# An antibody Fv against ubiquitin-like protein 5

The surface this antibody covers on ubiquitin-like protein 5 runs from a helix, through a loop and a short helical turn, to the nearby C-terminus. It mixes charged side chains, many of them basic, with nonpolar ones.

Target sequence: MIEVVCNDRLGKKVRVKCNTDDTIGDLKKLIAAQTGTRWNKIVLKKWYTIFKDHISLGDYEIHDGMNLELYYQ

Starting heavy-chain and light-chain variable domains: VH: EVQLVQSGAEVKKPGESLKISCKGSGYNFAYYNMGWVRQMPGKGLEWMGDIVPGFSLLYYSEKFKVQVTISADKSISTAYLQWSSLKASDTAMYYCARLTWGTSAAMEYWGQGTLVTVSS VL: DIVMTQTPLSLSVTPGQPASISCRSSQSLLEILGNNDLHWYLQKPGQSPQLLIYEASNRYEGVPDRFSGSGSGTDFTLKISRVEAEDVGVYYCMQDFGNSSTFGQGTKVEIK

All structures and outcomes here are computed, and none is confirmed by experiment. Residues are numbered sequentially along each chain, not by an antibody scheme.

## The heavy-chain loops along the target helix

Heavy-chain Tyr59Arg/light-chain Asp96Ser leaves the predicted hold on the target far looser than at the start. Originally, Tyr59 in CDR-H2 lies against target Thr37 and Arg38 and hydrogen-bonds to the Thr37 backbone, while Asp96 in CDR-L3 makes a backbone hydrogen bond with target Lys41. The variant cannot be placed reliably, so its contacts are unknown. Adding positive charge and removing negative charge beside basic target residues is a plausible cause.

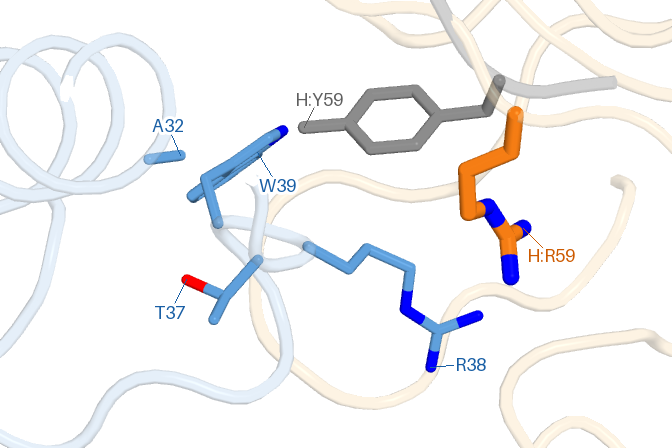
Heavy-chain Tyr59Arg beside target Ala32, Thr37, Arg38 and Trp39, with the old side chain gray, the new one orange and target residues blue. These views use one predicted model apiece and draw its polar contacts as dashes; some don't hold up in repeat predictions, and the text doesn't count them.

For heavy-chain Phe55Leu/Ser104Lys, the computed verdict on binding is strongly unfavorable against the start. Phe55 in CDR-H2 rests on Lys29 and Leu30 of the target helix, and Ser104 in CDR-H3 only grazes target Asn40. Again no dependable complex emerges. Leucine offers less surface than the ring and lysine adds positive charge, so either could be responsible.

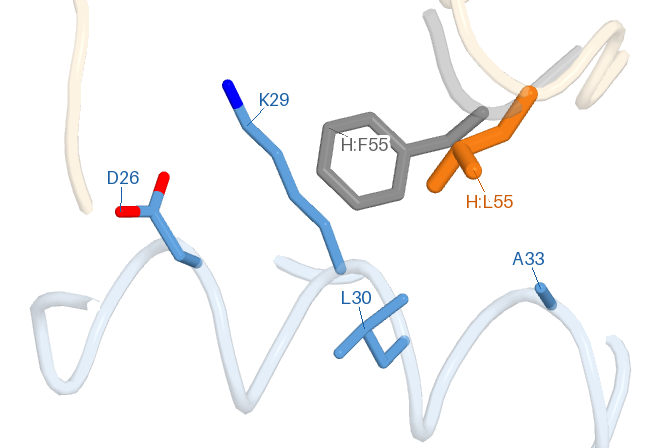
Heavy-chain Phe55Leu with target Asp26, Lys29, Leu30 and Ala33.

Swap in heavy-chain Tyr31Lys/Thr103Ser and the antibody is predicted to bind more strongly than the start. In CDR-H1, Tyr31 merely leans on target Asp26, whereas Lys31 forms a salt bridge with it and keeps the backbone hydrogen bond to target Lys29. Position 103 in CDR-H3 stays at the fringe of the interface, and light-chain Asn99 gains packing against target Arg38. The new charge pair is the likeliest explanation, though it is not tested alone. Both replacements are carried forward.

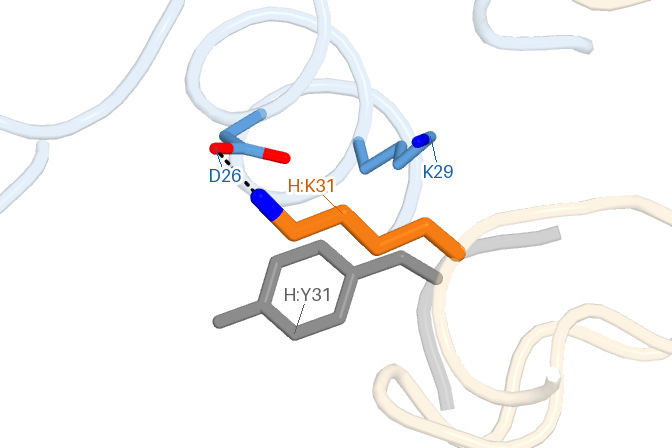
Heavy-chain Tyr31Lys with target Asp26 and Lys29.

## Around target Arg38 and Trp39

Heavy-chain Trp101Leu/Ala105Gly puts expected binding about level with the best design so far, and is not kept. Trp101 in CDR-H3 spreads over target Gly25, Lys29, Trp39, Asp53 and His54, while leucine reaches only Trp39. Gly105 gives up a faint contact with target Arg38. Meanwhile, heavy-chain Leu57 settles against target Trp39 and heavy-chain Tyr59 hydrogen-bonds to its backbone, which may compensate. A broad footprint does not make a side chain indispensable.

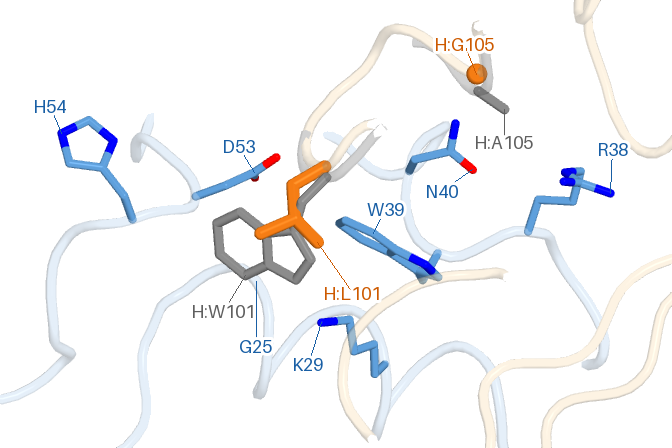
Heavy-chain Trp101Leu/Ala105Gly with target Gly25, Lys29, Arg38, Trp39, Asn40, Asp53 and His54.

The design carrying heavy-chain Tyr59Glu/light-chain Asp96Tyr roughly matches the best design so far in modelled binding, and is set aside. Glu59 stays against target Arg38 but lets go of Thr37. Tyr96 trades the aspartate's salt bridge and backbone hydrogen bond with target Lys41 for a hydrogen bond to Arg38 and packing on Arg38 and Asn40. Some packing by heavy-chain Trp101 and light-chain Asn99 also disappears. Gains and losses appear to cancel.

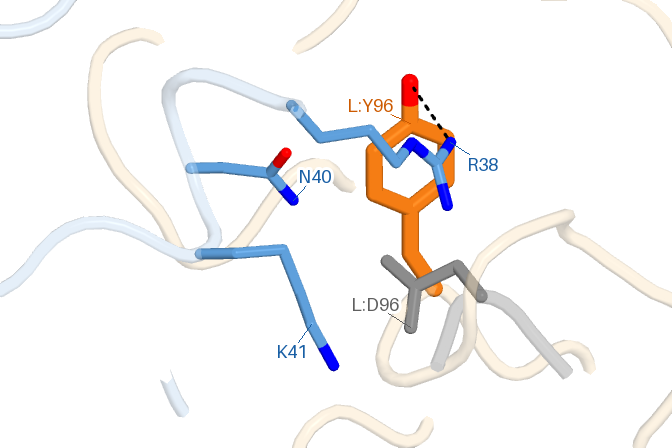
Light-chain Asp96Tyr with target Arg38, Asn40 and Lys41.

Heavy-chain Trp101Leu/light-chain Ser101Phe raises predicted affinity over the best design so far. The leucine again retains only target Trp39. In CDR-L3, the serine has no lasting target contact, but phenylalanine reaches target Arg38, and an aromatic face suits arginine's flat, charged end. Since the leucine also appears in a neutral design, the phenylalanine probably supplies the gain, though neither is tested alone. Both are kept.

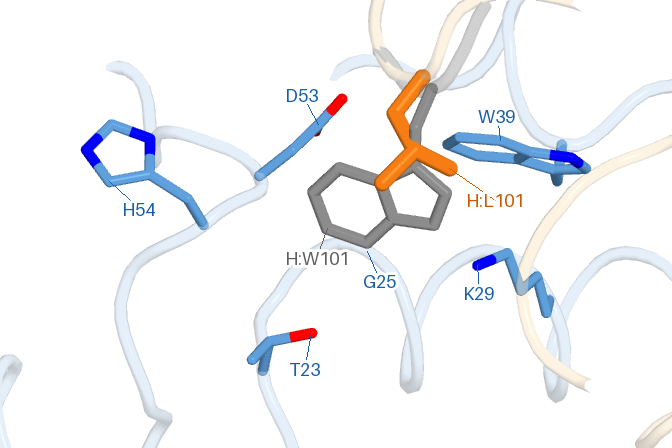
Heavy-chain Trp101Leu with target Thr23, Gly25, Lys29, Trp39, Asp53 and His54.

Light-chain Asn99Ile tightens the modelled grip relative to the best design so far, and is carried forward. This CDR-L3 position keeps its backbone hydrogen bond with target Arg38, an interaction that needs no polar side chain. Elsewhere, heavy-chain Ser103 gains a backbone hydrogen bond with target Asn40. The improvement belongs to this single replacement, but its local contacts do not explain it; a small shift in how the loops sit is possible.

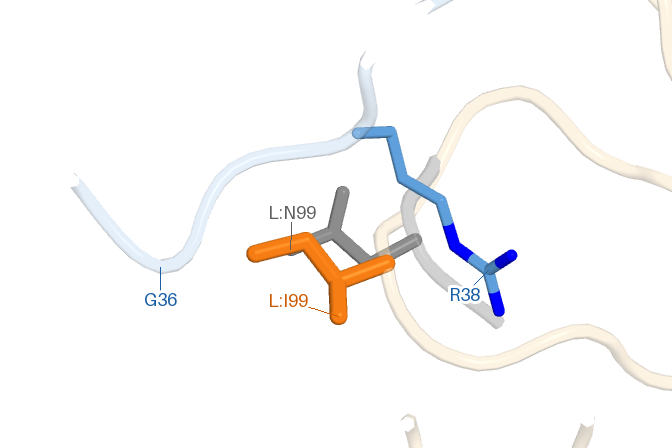
Light-chain Asn99Ile with target Gly36 and Arg38.

## The light-chain edge near the target C-terminus

For light-chain Leu33Trp/Asp96Arg, the predicted effect on binding is unfavorable against the best design so far. In CDR-L1, Leu33 touches target Gln73, and tryptophan extends that contact to Val43 and Tyr71. Arg96, however, puts a positive charge beside target Lys41, where aspartate makes a salt bridge. Heavy-chain Ser103 also loses its bond with target Asn40. Repulsion plausibly outweighs both the added packing and a new backbone hydrogen bond between light-chain Phe97 and target Lys41.

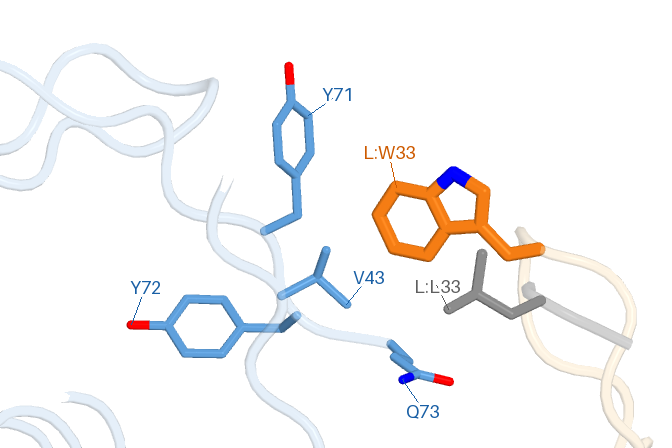
Light-chain Leu33Trp with target Val43, Tyr71, Tyr72 and Gln73.

With heavy-chain Phe55Asn/light-chain Leu33Arg, the antibody is expected to bind far more weakly than the best design so far. Phe55 covers target Asp26, Lys29 and Leu30, whereas asparagine scarcely reaches Lys29. Heavy-chain Lys31 loses its bonds to the helix, and heavy-chain Leu57 slips off target Lys29. Arg33 contacts target Val43 but sits near the like charge of target Lys28. New contacts with target Lys41 and Gln73 apparently cannot make up the difference.

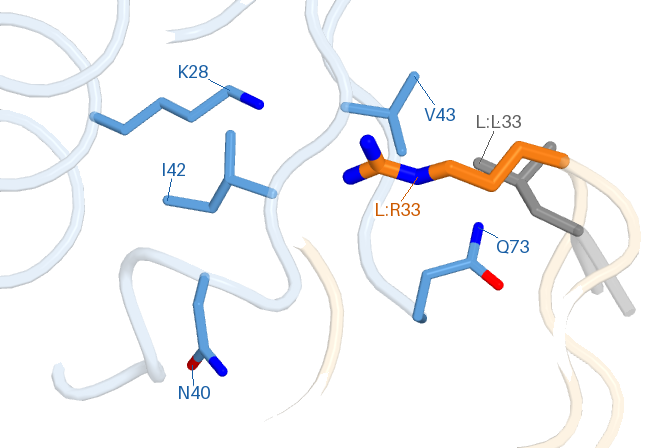
Light-chain Leu33Arg with target Lys28, Asn40, Ile42, Val43 and Gln73.

## CDR-H2 and its neighbors

In computed binding, heavy-chain Asn33Phe/Phe55Tyr is far inferior to the best design so far. Asn33 in CDR-H1 hydrogen-bonds to target Trp39, and phenylalanine can only pack there. Tyr55 keeps target Lys29 and Leu30 but loses Asp26, and the bond between heavy-chain Ser103 and target Asn40 goes too. The lost polar contacts, a poorly accommodated tyrosine hydroxyl, or both could account for the drop.

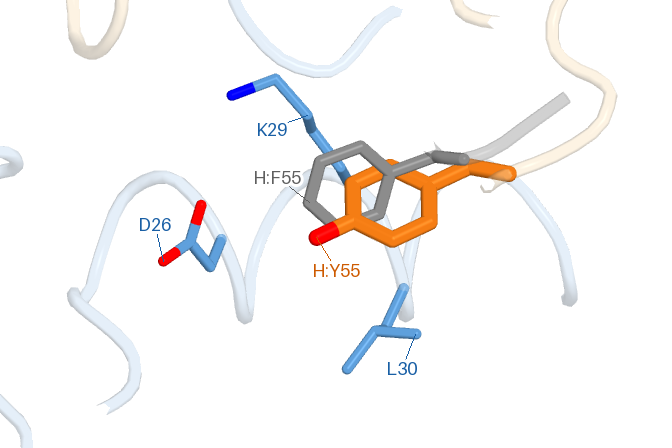
Heavy-chain Phe55Tyr with target Asp26, Lys29 and Leu30.

The design with heavy-chain Phe55Val/light-chain Phe97Glu underperforms the best design so far in predicted binding. The short valine only brushes target Lys29 and Leu30, and heavy-chain Leu57 again loses target Lys29. Position 97 in CDR-L3 makes only glancing contact with either side chain, which points toward poorer coverage of the helix as the cause.

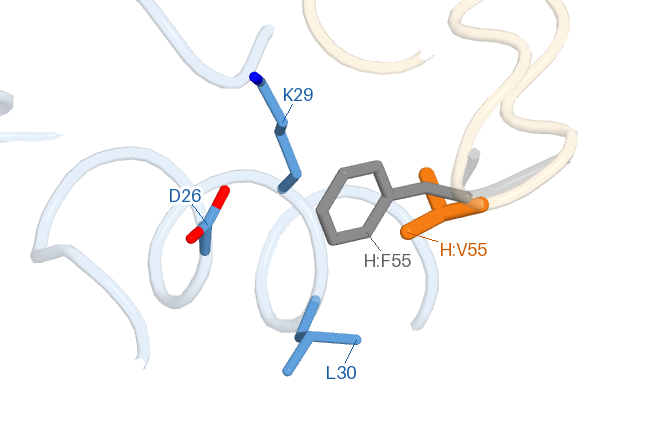
Heavy-chain Phe55Val with target Asp26, Lys29 and Leu30.

Heavy-chain Phe55Met/Ser103Arg sharply lowers modelled affinity from that of the best design so far. Methionine still lies on target Lys29 and Leu30 but misses Asp26, and heavy-chain Leu57 parts from target Lys29. Arg103 keeps the backbone hydrogen bond with target Asn40 and adds one with Lys41, while bringing positive charge to a basic region. That charge may be costly, and a flexible chain may be a poor substitute for a flat ring.

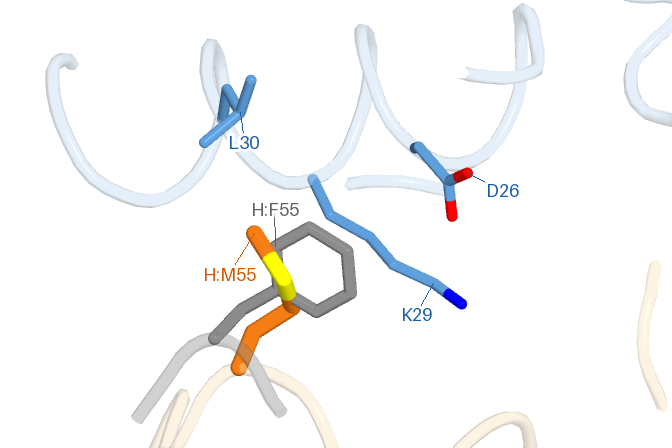
Heavy-chain Phe55Met with target Asp26, Lys29 and Leu30.

Heavy-chain Asp50Gln/Val52Ile leaves the predicted hold much looser than in the best design so far. In CDR-H2, Asp50 forms a salt bridge with target Arg38 and Val52 sits against target Lys29. The variant has no trustworthy bound arrangement to inspect. Neutral glutamine cannot preserve the charge pair, and the larger isoleucine might crowd the helix, but their effects cannot be separated.

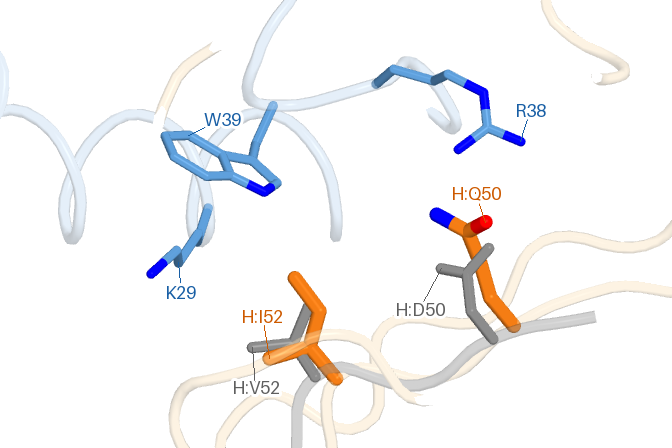
Heavy-chain Asp50Gln/Val52Ile with target Lys29, Arg38 and Trp39.

## The target stretch from Thr37 to Lys41

For light-chain Asn35Phe/Asp96Lys, the computed binding verdict is strongly unfavorable against the best design so far. Position 35 in CDR-L1 only skims target Gln73, before and after. Lys96 replaces the salt bridge to target Lys41 with a close pair of positive charges. As with arginine here, light-chain Phe97 gains a backbone hydrogen bond while heavy-chain Ser103 loses its own. The repeated pattern supports repulsion as the explanation.

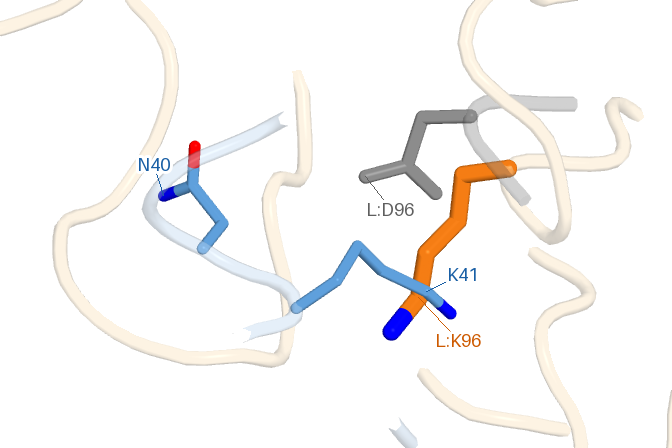
Light-chain Asp96Lys with target Asn40 and Lys41.

Introduce heavy-chain Tyr59His/Leu101Asp and the predicted binding is stronger than in the best design so far. Histidine preserves the hydrogen bond to the target Thr37 backbone and the packing on Arg38, though it no longer packs against Thr37. Asp101 touches target Trp39, as leucine does. These contacts do not explain the gain, although extra negative charge may suit the basic surface. Both replacements are carried forward.

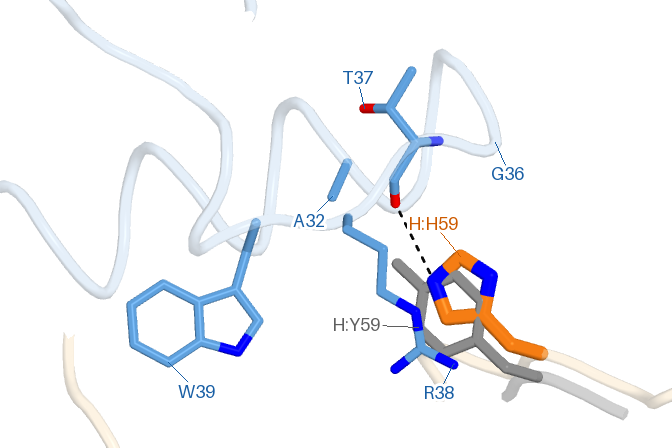
Heavy-chain Tyr59His with target Ala32, Gly36, Thr37, Arg38 and Trp39.

Heavy-chain Ser104Asn is expected to bind on a par with the best design so far, and is not adopted. Both small polar side chains hardly meet target Asn40. Heavy-chain Asp101 loses its contact with target Trp39 at no evident cost, suggesting that this packing contributes little.

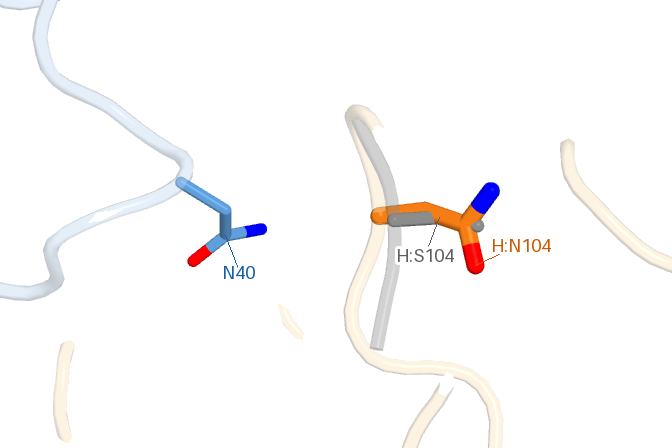
Heavy-chain Ser104Asn with target Asn40.

The design bearing heavy-chain Asp101Ile/light-chain Asp37Tyr falls far short of the best design so far in modelled binding. Isoleucine maintains the contact with target Trp39. In CDR-L1, Tyr37 gives up the aspartate's salt bridge with target Lys41, instead lying against that lysine and hydrogen-bonding to target Gln73. Light-chain Glu31 loses its own salt bridge to the same lysine. Because heavy-chain position 101 accepts nonpolar residues in other designs, the disrupted acidic cluster is the likelier cause.

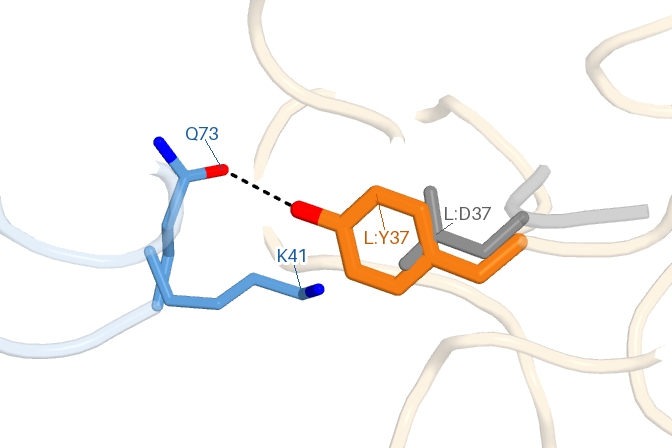
Light-chain Asp37Tyr with target Lys41 and Gln73.

Light-chain Glu31Ser keeps predicted affinity about where the best design so far has it, and is not retained. The CDR-L1 glutamate forms a salt bridge with target Lys41 and rests on Gln73, while serine has only a faint contact with Gln73. Light-chain Ile32 picks up packing there. Light-chain Asp37 and Asp96 remain, which may be why this salt bridge can be spared.

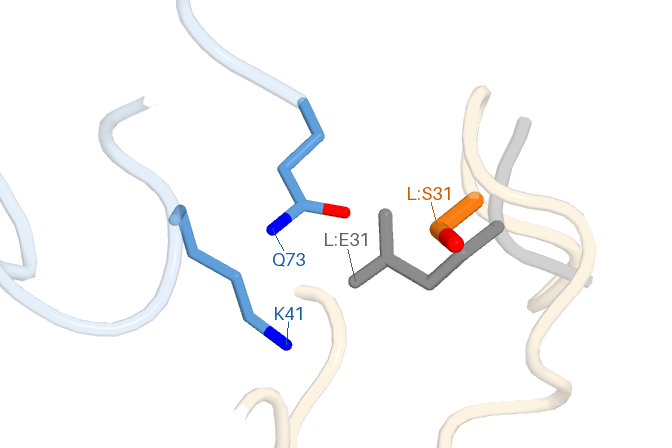
Light-chain Glu31Ser with target Lys41 and Gln73.

## The whole interface

The best design overall combines heavy-chain Tyr31Lys/Tyr59His/Trp101Asp/Thr103Ser with light-chain Asn99Ile/Ser101Phe. It is predicted to bind far better than the start, and its interface is modelled with confidence.

Final sequences: VH: EVQLVQSGAEVKKPGESLKISCKGSGYNFAKYNMGWVRQMPGKGLEWMGDIVPGFSLLHYSEKFKVQVTISADKSISTAYLQWSSLKASDTAMYYCARLTDGSSAAMEYWGQGTLVTVSS VL: DIVMTQTPLSLSVTPGQPASISCRSSQSLLEILGNNDLHWYLQKPGQSPQLLIYEASNRYEGVPDRFSGSGSGTDFTLKISRVEAEDVGVYYCMQDFGISFTFGQGTKVEIK

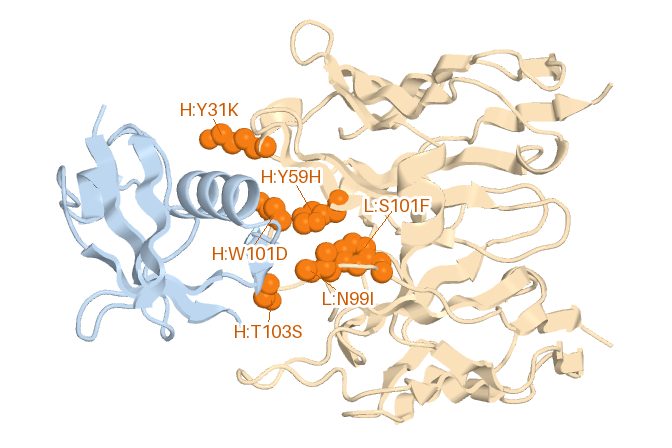
The final complex, with the target pale blue, the binder pale orange and side chains that differ from the start as orange spheres.

Along the target helix, the predictions favor nonpolar cover from heavy-chain Val52, Phe55 and Leu57, with heavy-chain Lys31 pairing with target Asp26. Phenylalanine is the safest choice at heavy-chain position 55: every design that replaces it fares worse, although each also carries another replacement.

Around target Arg38, they favor an acid at heavy-chain position 50 together with ring or nonpolar packing from heavy-chain His59 and light-chain Ile99 and Phe101. Target Trp39 appears best served by a hydrogen-bonding partner at heavy-chain position 33, while heavy-chain position 101 accepts varied side chains. Target Lys41 calls for nearby acid, most clearly light-chain Asp37, whereas light-chain Glu31 is expendable.

The predictions argue against uncovering the helix, removing heavy-chain Asp50 or light-chain Asp37, and placing positive charge near target Lys28, Arg38 or Lys41, especially at light-chain position 96. Added positive charge is favored only where it has an acidic partner on the target.